# Fitting a minibinder to a MarR family regulator

The starting design is a 69-residue minibinder with three helices. Helix 1 lies along a broad, mostly hydrophobic face of the target, a MarR family winged helix-turn-helix transcriptional regulator from Rubrobacter. Helix 3 covers a neighboring patch with charged edges, while helix 2 and an aspartate-rich loop make little contact.

Target sequence: MSGFLRNDEKEAGVRIFVGEEPLLEQLALAFKRTLGAIEREGGIGAMKLFVLSEIGRGDGVSQAAICQEHGLDPSRVTRFAQALEGEGLIFRERDPEDNRVVRMYLTSEGRRLLEVVPALEEGLGRRVSGAMSEREVEELRRLLGLLAEAMKK

Starting design: MPLFFELVVLVAKLFAILYDYYKKYYGDGSSDFDEDDDDDDDDFFGDSPDDLLLFAKMFVKSYKRRFSR

Modelled complex:
Amino acid sequence: MSGFLRNDEKEAGVRIFVGEEPLLEQLALAFKRTLGAIEREGGIGAMKLFVLSEIGRGDGVSQAAICQEHGLDPSRVTRFAQALEGEGLIFRERDPEDNRVVRMYLTSEGRRLLEVVPALEEGLGRRVSGAMSEREVEELRRLLGLLAEAMKK
Amino acid sequence: MPLFFELVVLVAKLFAILYDYYKKYYGDGSSDFDEDDDDDDDDFFGDSPDDLLLFAKMFVKSYKRRFSR
Repeated sequence: MSGFLRNDEKEAGVRIFVGEEPLLEQLALAFKRTLGAIEREGGIGAMKLFVLSEIGRGDGVSQAAICQEHGLDPSRVTRFAQALEGEGLIFRERDPEDNRVVRMYLTSEGRRLLEVVPALEEGLGRRVSGAMSEREVEELRRLLGLLAEAMKK
Repeated sequence: MPLFFELVVLVAKLFAILYDYYKKYYGDGSSDFDEDDDDDDDDFFGDSPDDLLLFAKMFVKSYKRRFSR
């Protein structure tokens, strides 16, 4: 038995933050892969699609409202809005009653893009069903609860 | 709720919980993740763990508002 090296592989078996393939790294990869799948199937980056969807839920959503609701800094929201506008997916105009407020609206093309979301969800859902059962999803939900409780202070 | 969205939310929540704890436990550890995974997303966020954390929290919050469970 080595006095210098604990046999962590034998005792814990759990590499949450450090070591080879820690759980945190696996979760980051899984999340990144779901975002990549959305982009590949939807033809638009997942964050752009998210912001576009938020604009479509309202009528004239202000850039400030998105910043406040999601904790985004104004420079990031401005860059998203400029990119979406440059792609013809939204248009922006200042509020006639408050020149400091910039409101965003879907174009016809932006609305058409959002209409693919249900088909996108169904197709990716079939991929998940090929890899995970409903029971496995329920087990994941249970394990999330255990993890959240363990991390409570 | 669509199965894919549910799975994305579950993964995002797990990642966010662990990454928030990692940042507290290891201090200012720069990302030790392999950031060279070549998912090309035009989202203007890099693939840094901090940007993933932000997106994870946004995804979870928006889902909670939209599907109220």

Nothing here is measured: the structures are predictions, and every statement about binding is inferred from them. Each mutant is built from, and compared with, the best design so far, called the reference. All edits are to the binder.

## The hydrophobic face of helix 1

The first mutant pairs L14P with L54F. L14 sits among target leucines L27, L140, L144 and L147, and L54, in helix 3, touches target L72. The pair is computed to be strongly unfavorable. P14 keeps only L27 and L144, while F54 adds target R76. Proline lacks the backbone NH that a helix needs, so it may distort helix 1.

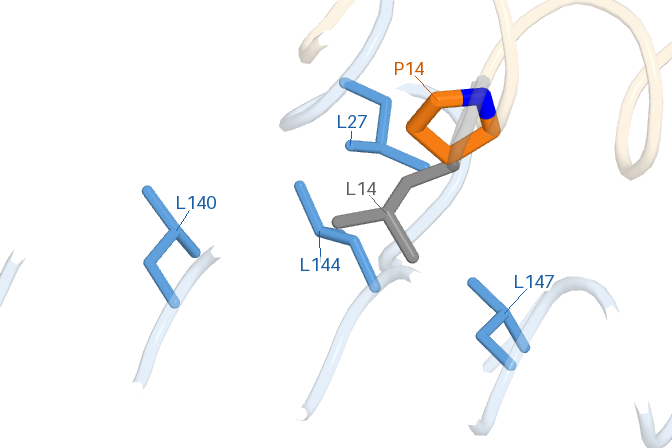
L14P beside target L27, L140, L144 and L147, with the old side chain gray, the new one orange and target residues blue. Here and below, any dashes link polar atoms that lie close in one sampled model; the text goes by what most predictions agree on, which may be fewer bonds.

Next come F4L and L14F, where F4 rests against target T34, I38 and L124. This mutant scores far below the reference. L4 gives up T34 and I38, touching E121 and L124, and F14 adds L143 to the four target leucines. Leucine may be too short at position 4, or the ring too bulky at 14.

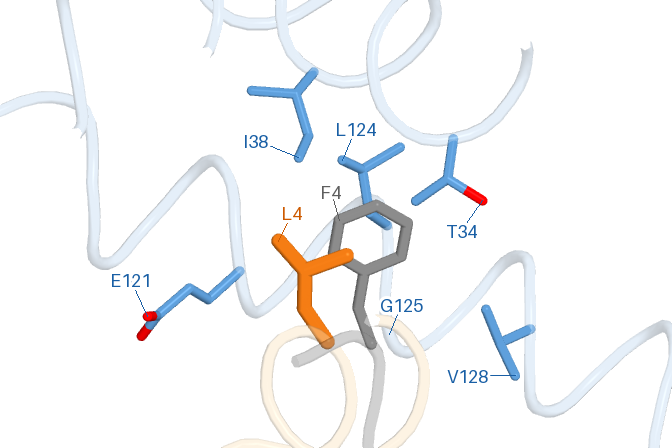
F4L with target T34, I38, E121 and L124.

V11W replaces a valine facing target A30 and F31, while D37E and D39W alter loop residues with no stable contact. Together they are predicted to weaken binding greatly. W11 also reaches target L27 and L140, W39 finds A28 and K32, and the binder shifts position. Tryptophan may need more room than valine leaves.

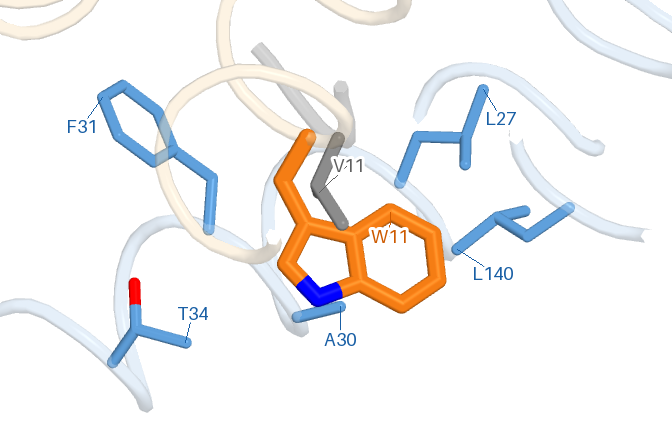
V11W with target L27, A30, F31, T34 and L140.

## The loop and helix 3

F44E changes a loop residue without a lasting target contact, and A56F changes an alanine against target F31. The result falls far below the reference in score. No reliable binding arrangement emerges, so any reason is tentative: a ring may not fit at 56, or the already acidic loop may resist another negative charge.

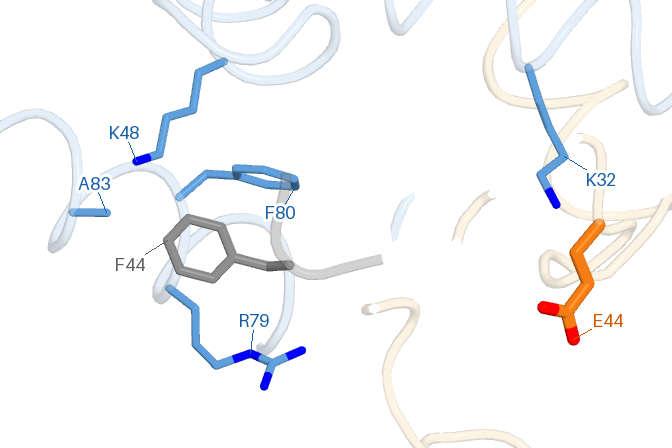
F44E laid onto the reference pose, with target K32, K48, R79 and F80.

## Along helix 1

L3F, L14I and L54K arrive together. L3 contacts target V128, S129 and V137, L14 its leucine cluster, and L54 target L72. The combination is computed to be unfavorable. F3 loses S129 but gains a backbone hydrogen bond to target E121, I14 trades L140 for A148, and K54 loses steady contact. Lysine is plausibly a poor partner for L72.

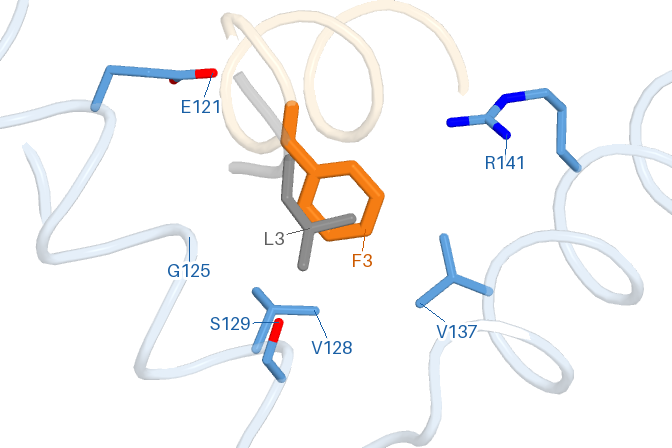
L3F with target E121, V128, S129 and V137.

V11L returns to the site facing target A30 and F31, joined by Y22L, whose tyrosine spans target F17 and L24. The prediction is weaker binding. L11 keeps both partners, but L22 retains only F17, suggesting that the ring's reach is useful.

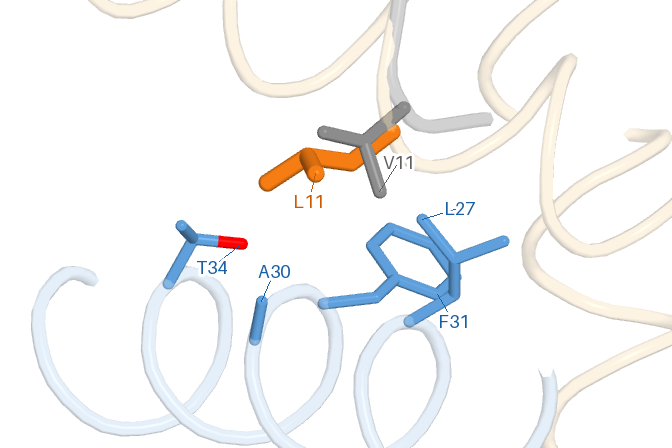
V11L with target L27, A30, F31 and T34.

F4K and V8R change neighboring turns of the helix, where F4 meets target T34, I38 and L124, and V8 meets F31 and T34. They are computed to be highly unfavorable, and the binder cannot be placed with confidence. Burying two charges against a largely nonpolar surface is a likely cause.

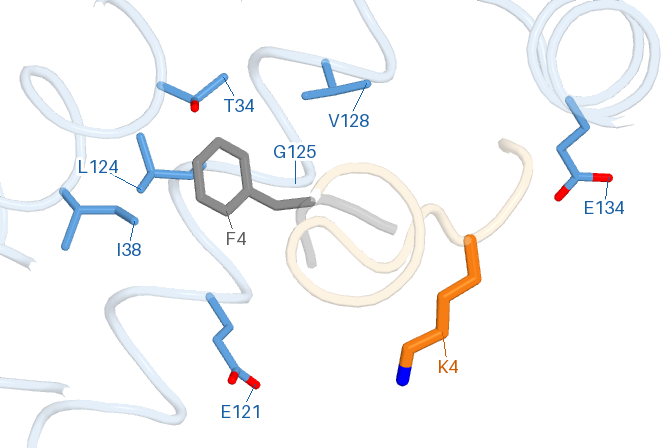
F4K laid onto the reference pose, with target T34, I38, E121 and L124.

## Across both contact helices

The next mutant carries L10D, Y26N and F55L. L10 touches target L140 and R141, Y26 touches F17 and V18, and F55 nestles among L35, A46, M47 and F50. It scores below the reference. D10 forms a salt bridge with target R141, but N26 loses both partners and L55 loses A46 and F50. The new ion pair probably cannot repay the lost hydrophobic contact.

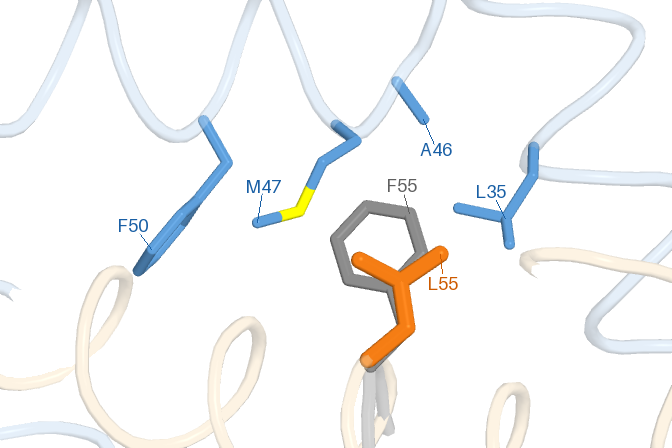
F55L with target L35, A46, M47 and F50.

D40T and D42Y alter loop positions with no persistent contact, while L52M replaces a leucine against target A28, F31 and K32. These edits are predicted to weaken binding. M52 keeps all three partners and Y42 gains target E39, so the contacts do not explain the decline.

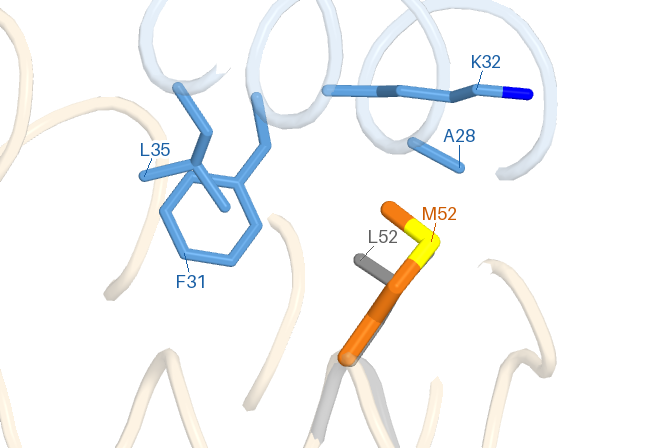
L52M with target A28, F31, K32 and L35.

Y22R and L54A revisit the residues that meet target F17 and L24, and target L72, respectively. The pairing is computed to be unfavorable. R22 keeps both neighbors, although it brings a charge to a greasy patch, and A54 only grazes target G71 and L72. Either could contribute.

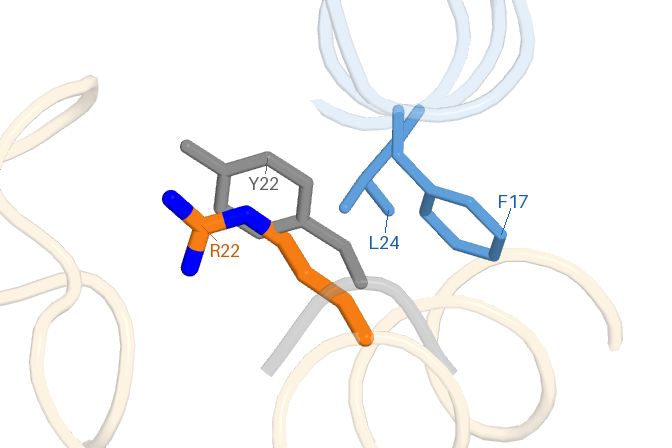
Y22R with target F17 and L24.

L14A changes the residue in the target's leucine cluster, and F33L changes a helix 2 residue touching target L24. This mutant scores above the reference and replaces it, carrying both edits forward. A14 touches only target L27, and L33 has no steady partner. Fewer contacts do not explain a gain, but alanine favors helices and may seat more easily than the proline, phenylalanine and isoleucine tried here. Neither edit is tested alone.

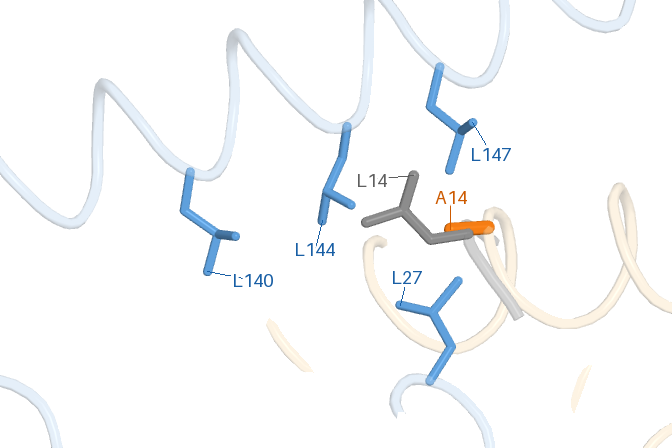
L14A with target L27, L140, L144 and L147.

L10F, Y21L and R66H follow. In the new reference, L10 touches target R141, Y21 touches F17 and M151, and R66 just brushes R57. Predicted binding weakens. F10 adds target L144, L21 keeps both partners, and H66 settles against R57, leaving no clear explanation in the contacts.

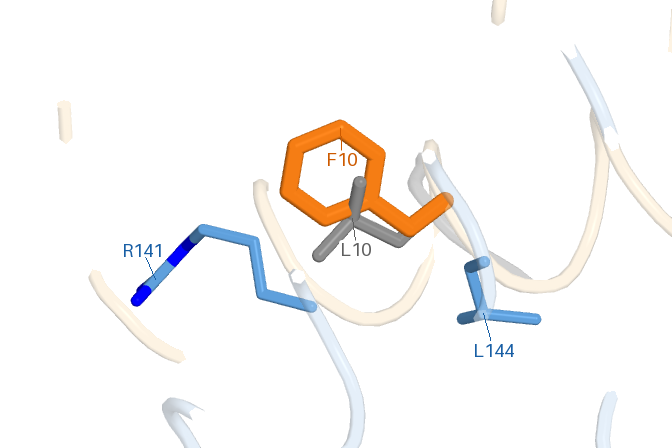
L10F with target R141 and L144.

A56Q and M58I both lie in helix 3, where A56 faces target F31 and M58 reaches M47, F50, H70 and L72. The mutant scores below the reference. Q56 still touches F31, but I58 loses F50, as does binder S62. Branched isoleucine may lack methionine's flexible reach, and glutamine, like phenylalanine earlier, may crowd position 56.

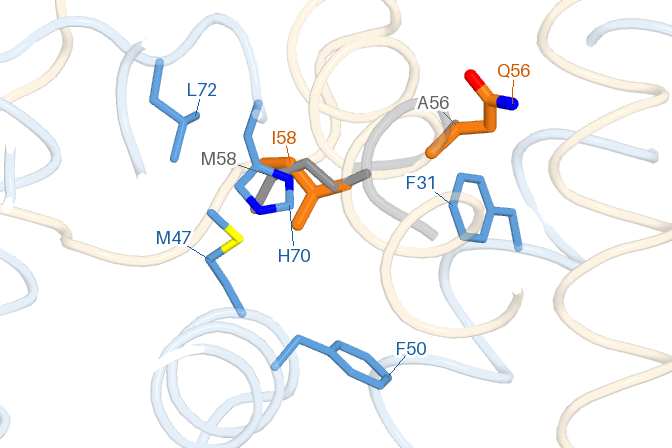
M58I and A56Q with target F31, M47, F50, H70 and L72.

## The front of helix 1 and its surroundings

F4Y comes with G46F and F59L. F4 now contacts target T34, I38, E121 and L124, loop residue G46 has no regular partner, and F59 meets target F31, L35 and F50. The trio is predicted to strengthen binding and becomes the reference. Y4 adds target V128 and a hydrogen bond to the T34 backbone, while F46 takes up target L35 as L59 releases it. The bond or the repacking could help, but their effects are not separated.

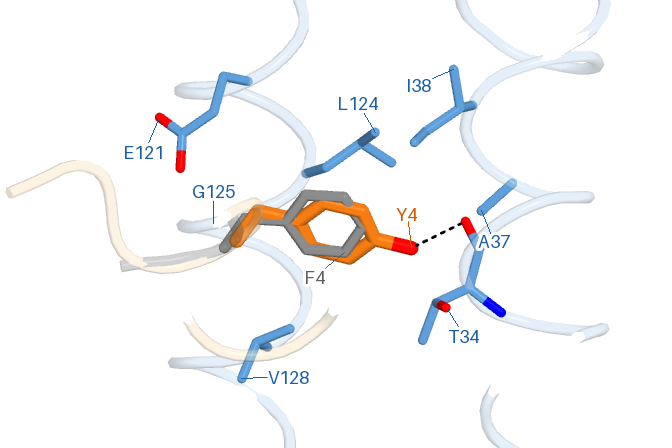
F4Y with target T34, I38, E121, L124 and V128.

E6K changes a glutamate salt-bridged to target R141, and S31L changes a helix 2 serine with no stable contact. The computed effect is unfavorable. K6 puts a positive charge near R141, binder L31 reaches target L24, and binder Y4 loses its hold on T34. Repulsion may contribute, though S31L could equally be responsible.

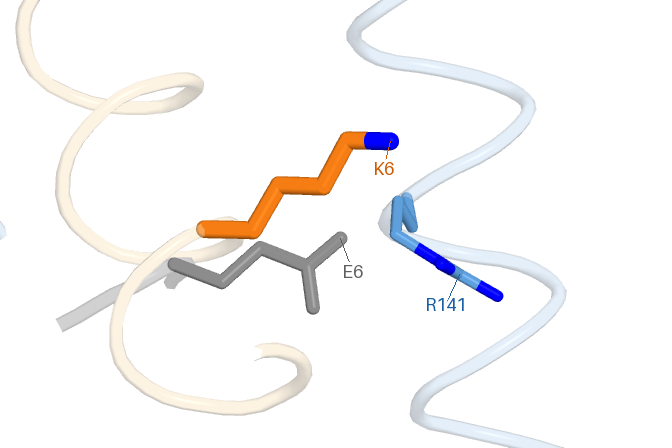
E6K with target R141.

Y4F reverts the tyrosine bonded to target T34, and I17E replaces an isoleucine against target A148 and M151. The mutant scores about level with the reference, which stays. F4 loses that hydrogen bond and the V128 contact, while E17 keeps both partners. The hydroxyl seems dispensable, and position 17 may be exposed enough to accept a charge.

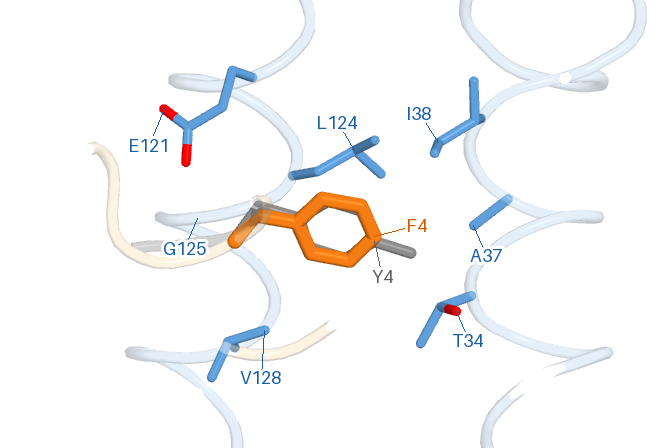
Y4F with target T34, I38, E121, L124 and V128.

F5L, V11I and D51E affect residues that touch target V117 and E121, face A30 and F31, and form a salt bridge with R76, respectively. Predicted binding is essentially unchanged, so the reference stands. L5 only skims E121, but I11 and E51 preserve their contacts. Isoleucine shares valine's branching near the backbone, which may suit position 11 better than leucine or tryptophan.

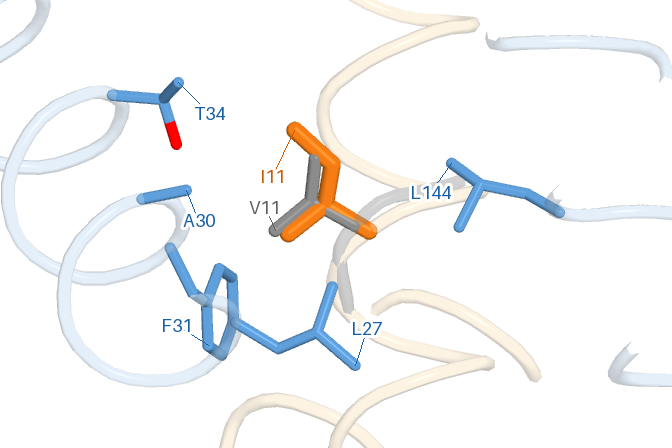
V11I with target L27, A30, F31 and T34.

Y4F, E6K and V11I together revisit the contacts with target T34, with R141, and with A30 and F31. The combination is computed to be roughly neutral and is not carried forward. F4 loses the T34 hydrogen bond but keeps its packing, I11 keeps its partners, and K6 again sits near R141. The salt bridge thus looks optional, making it hard to blame E6K alone for the earlier decline.

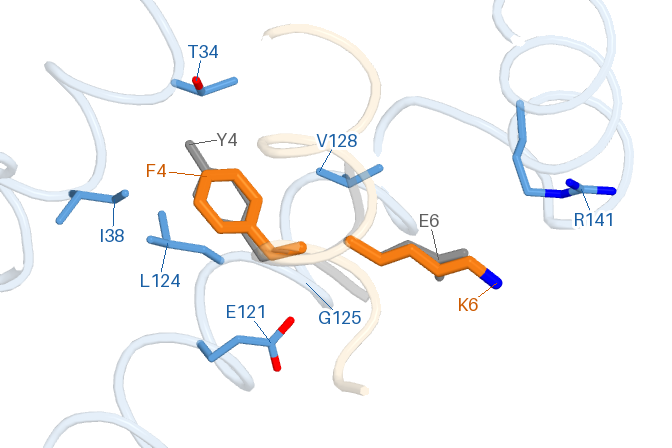
Y4F and E6K with target T34, I38, E121, L124 and R141.

## What this target wants

The best design overall carries F4Y, L14A, F33L, G46F and F59L. It scores above the starting design, and its interface is predicted with confidence.

Final design: MPLYFELVVLVAKAFAILYDYYKKYYGDGSSDLDEDDDDDDDDFFFDSPDDLLLFAKMLVKSYKRRFSR

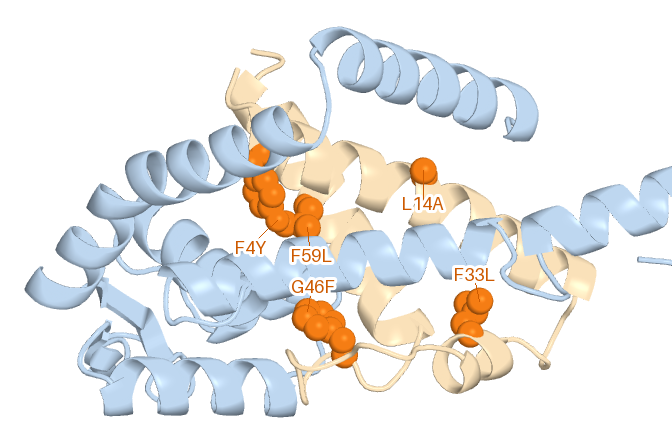
The final complex, with the target pale blue, the binder pale orange and side chains that differ from the start as orange spheres.

Because the edits come in groups, preferences at single positions remain inferences. On helix 1, the predictions favor an aromatic ring at position 4, a nonpolar residue at 8, valine or isoleucine at 11, and alanine at 14. Y22 and Y26 appear worth keeping over target F17. Binder F15 and L18 also make broad hydrophobic contact around target L24 and L27, although neither is varied.

On helix 3, the predictions favor retaining L52, L54, F55, a small A56 and a flexible M58, with loop residue F46 covering target L35. An acidic residue at 51 maintains the pairing with target R76, while the Y4 hydroxyl and the E6 salt bridge seem expendable. The changes to avoid are proline within helix 1, charges at 4 and 8, and bulky rings at 11, 14 and 56. Overall, the predictions favor nonpolar side chains sized to their sites, and extra contacts alone are no guarantee of improvement.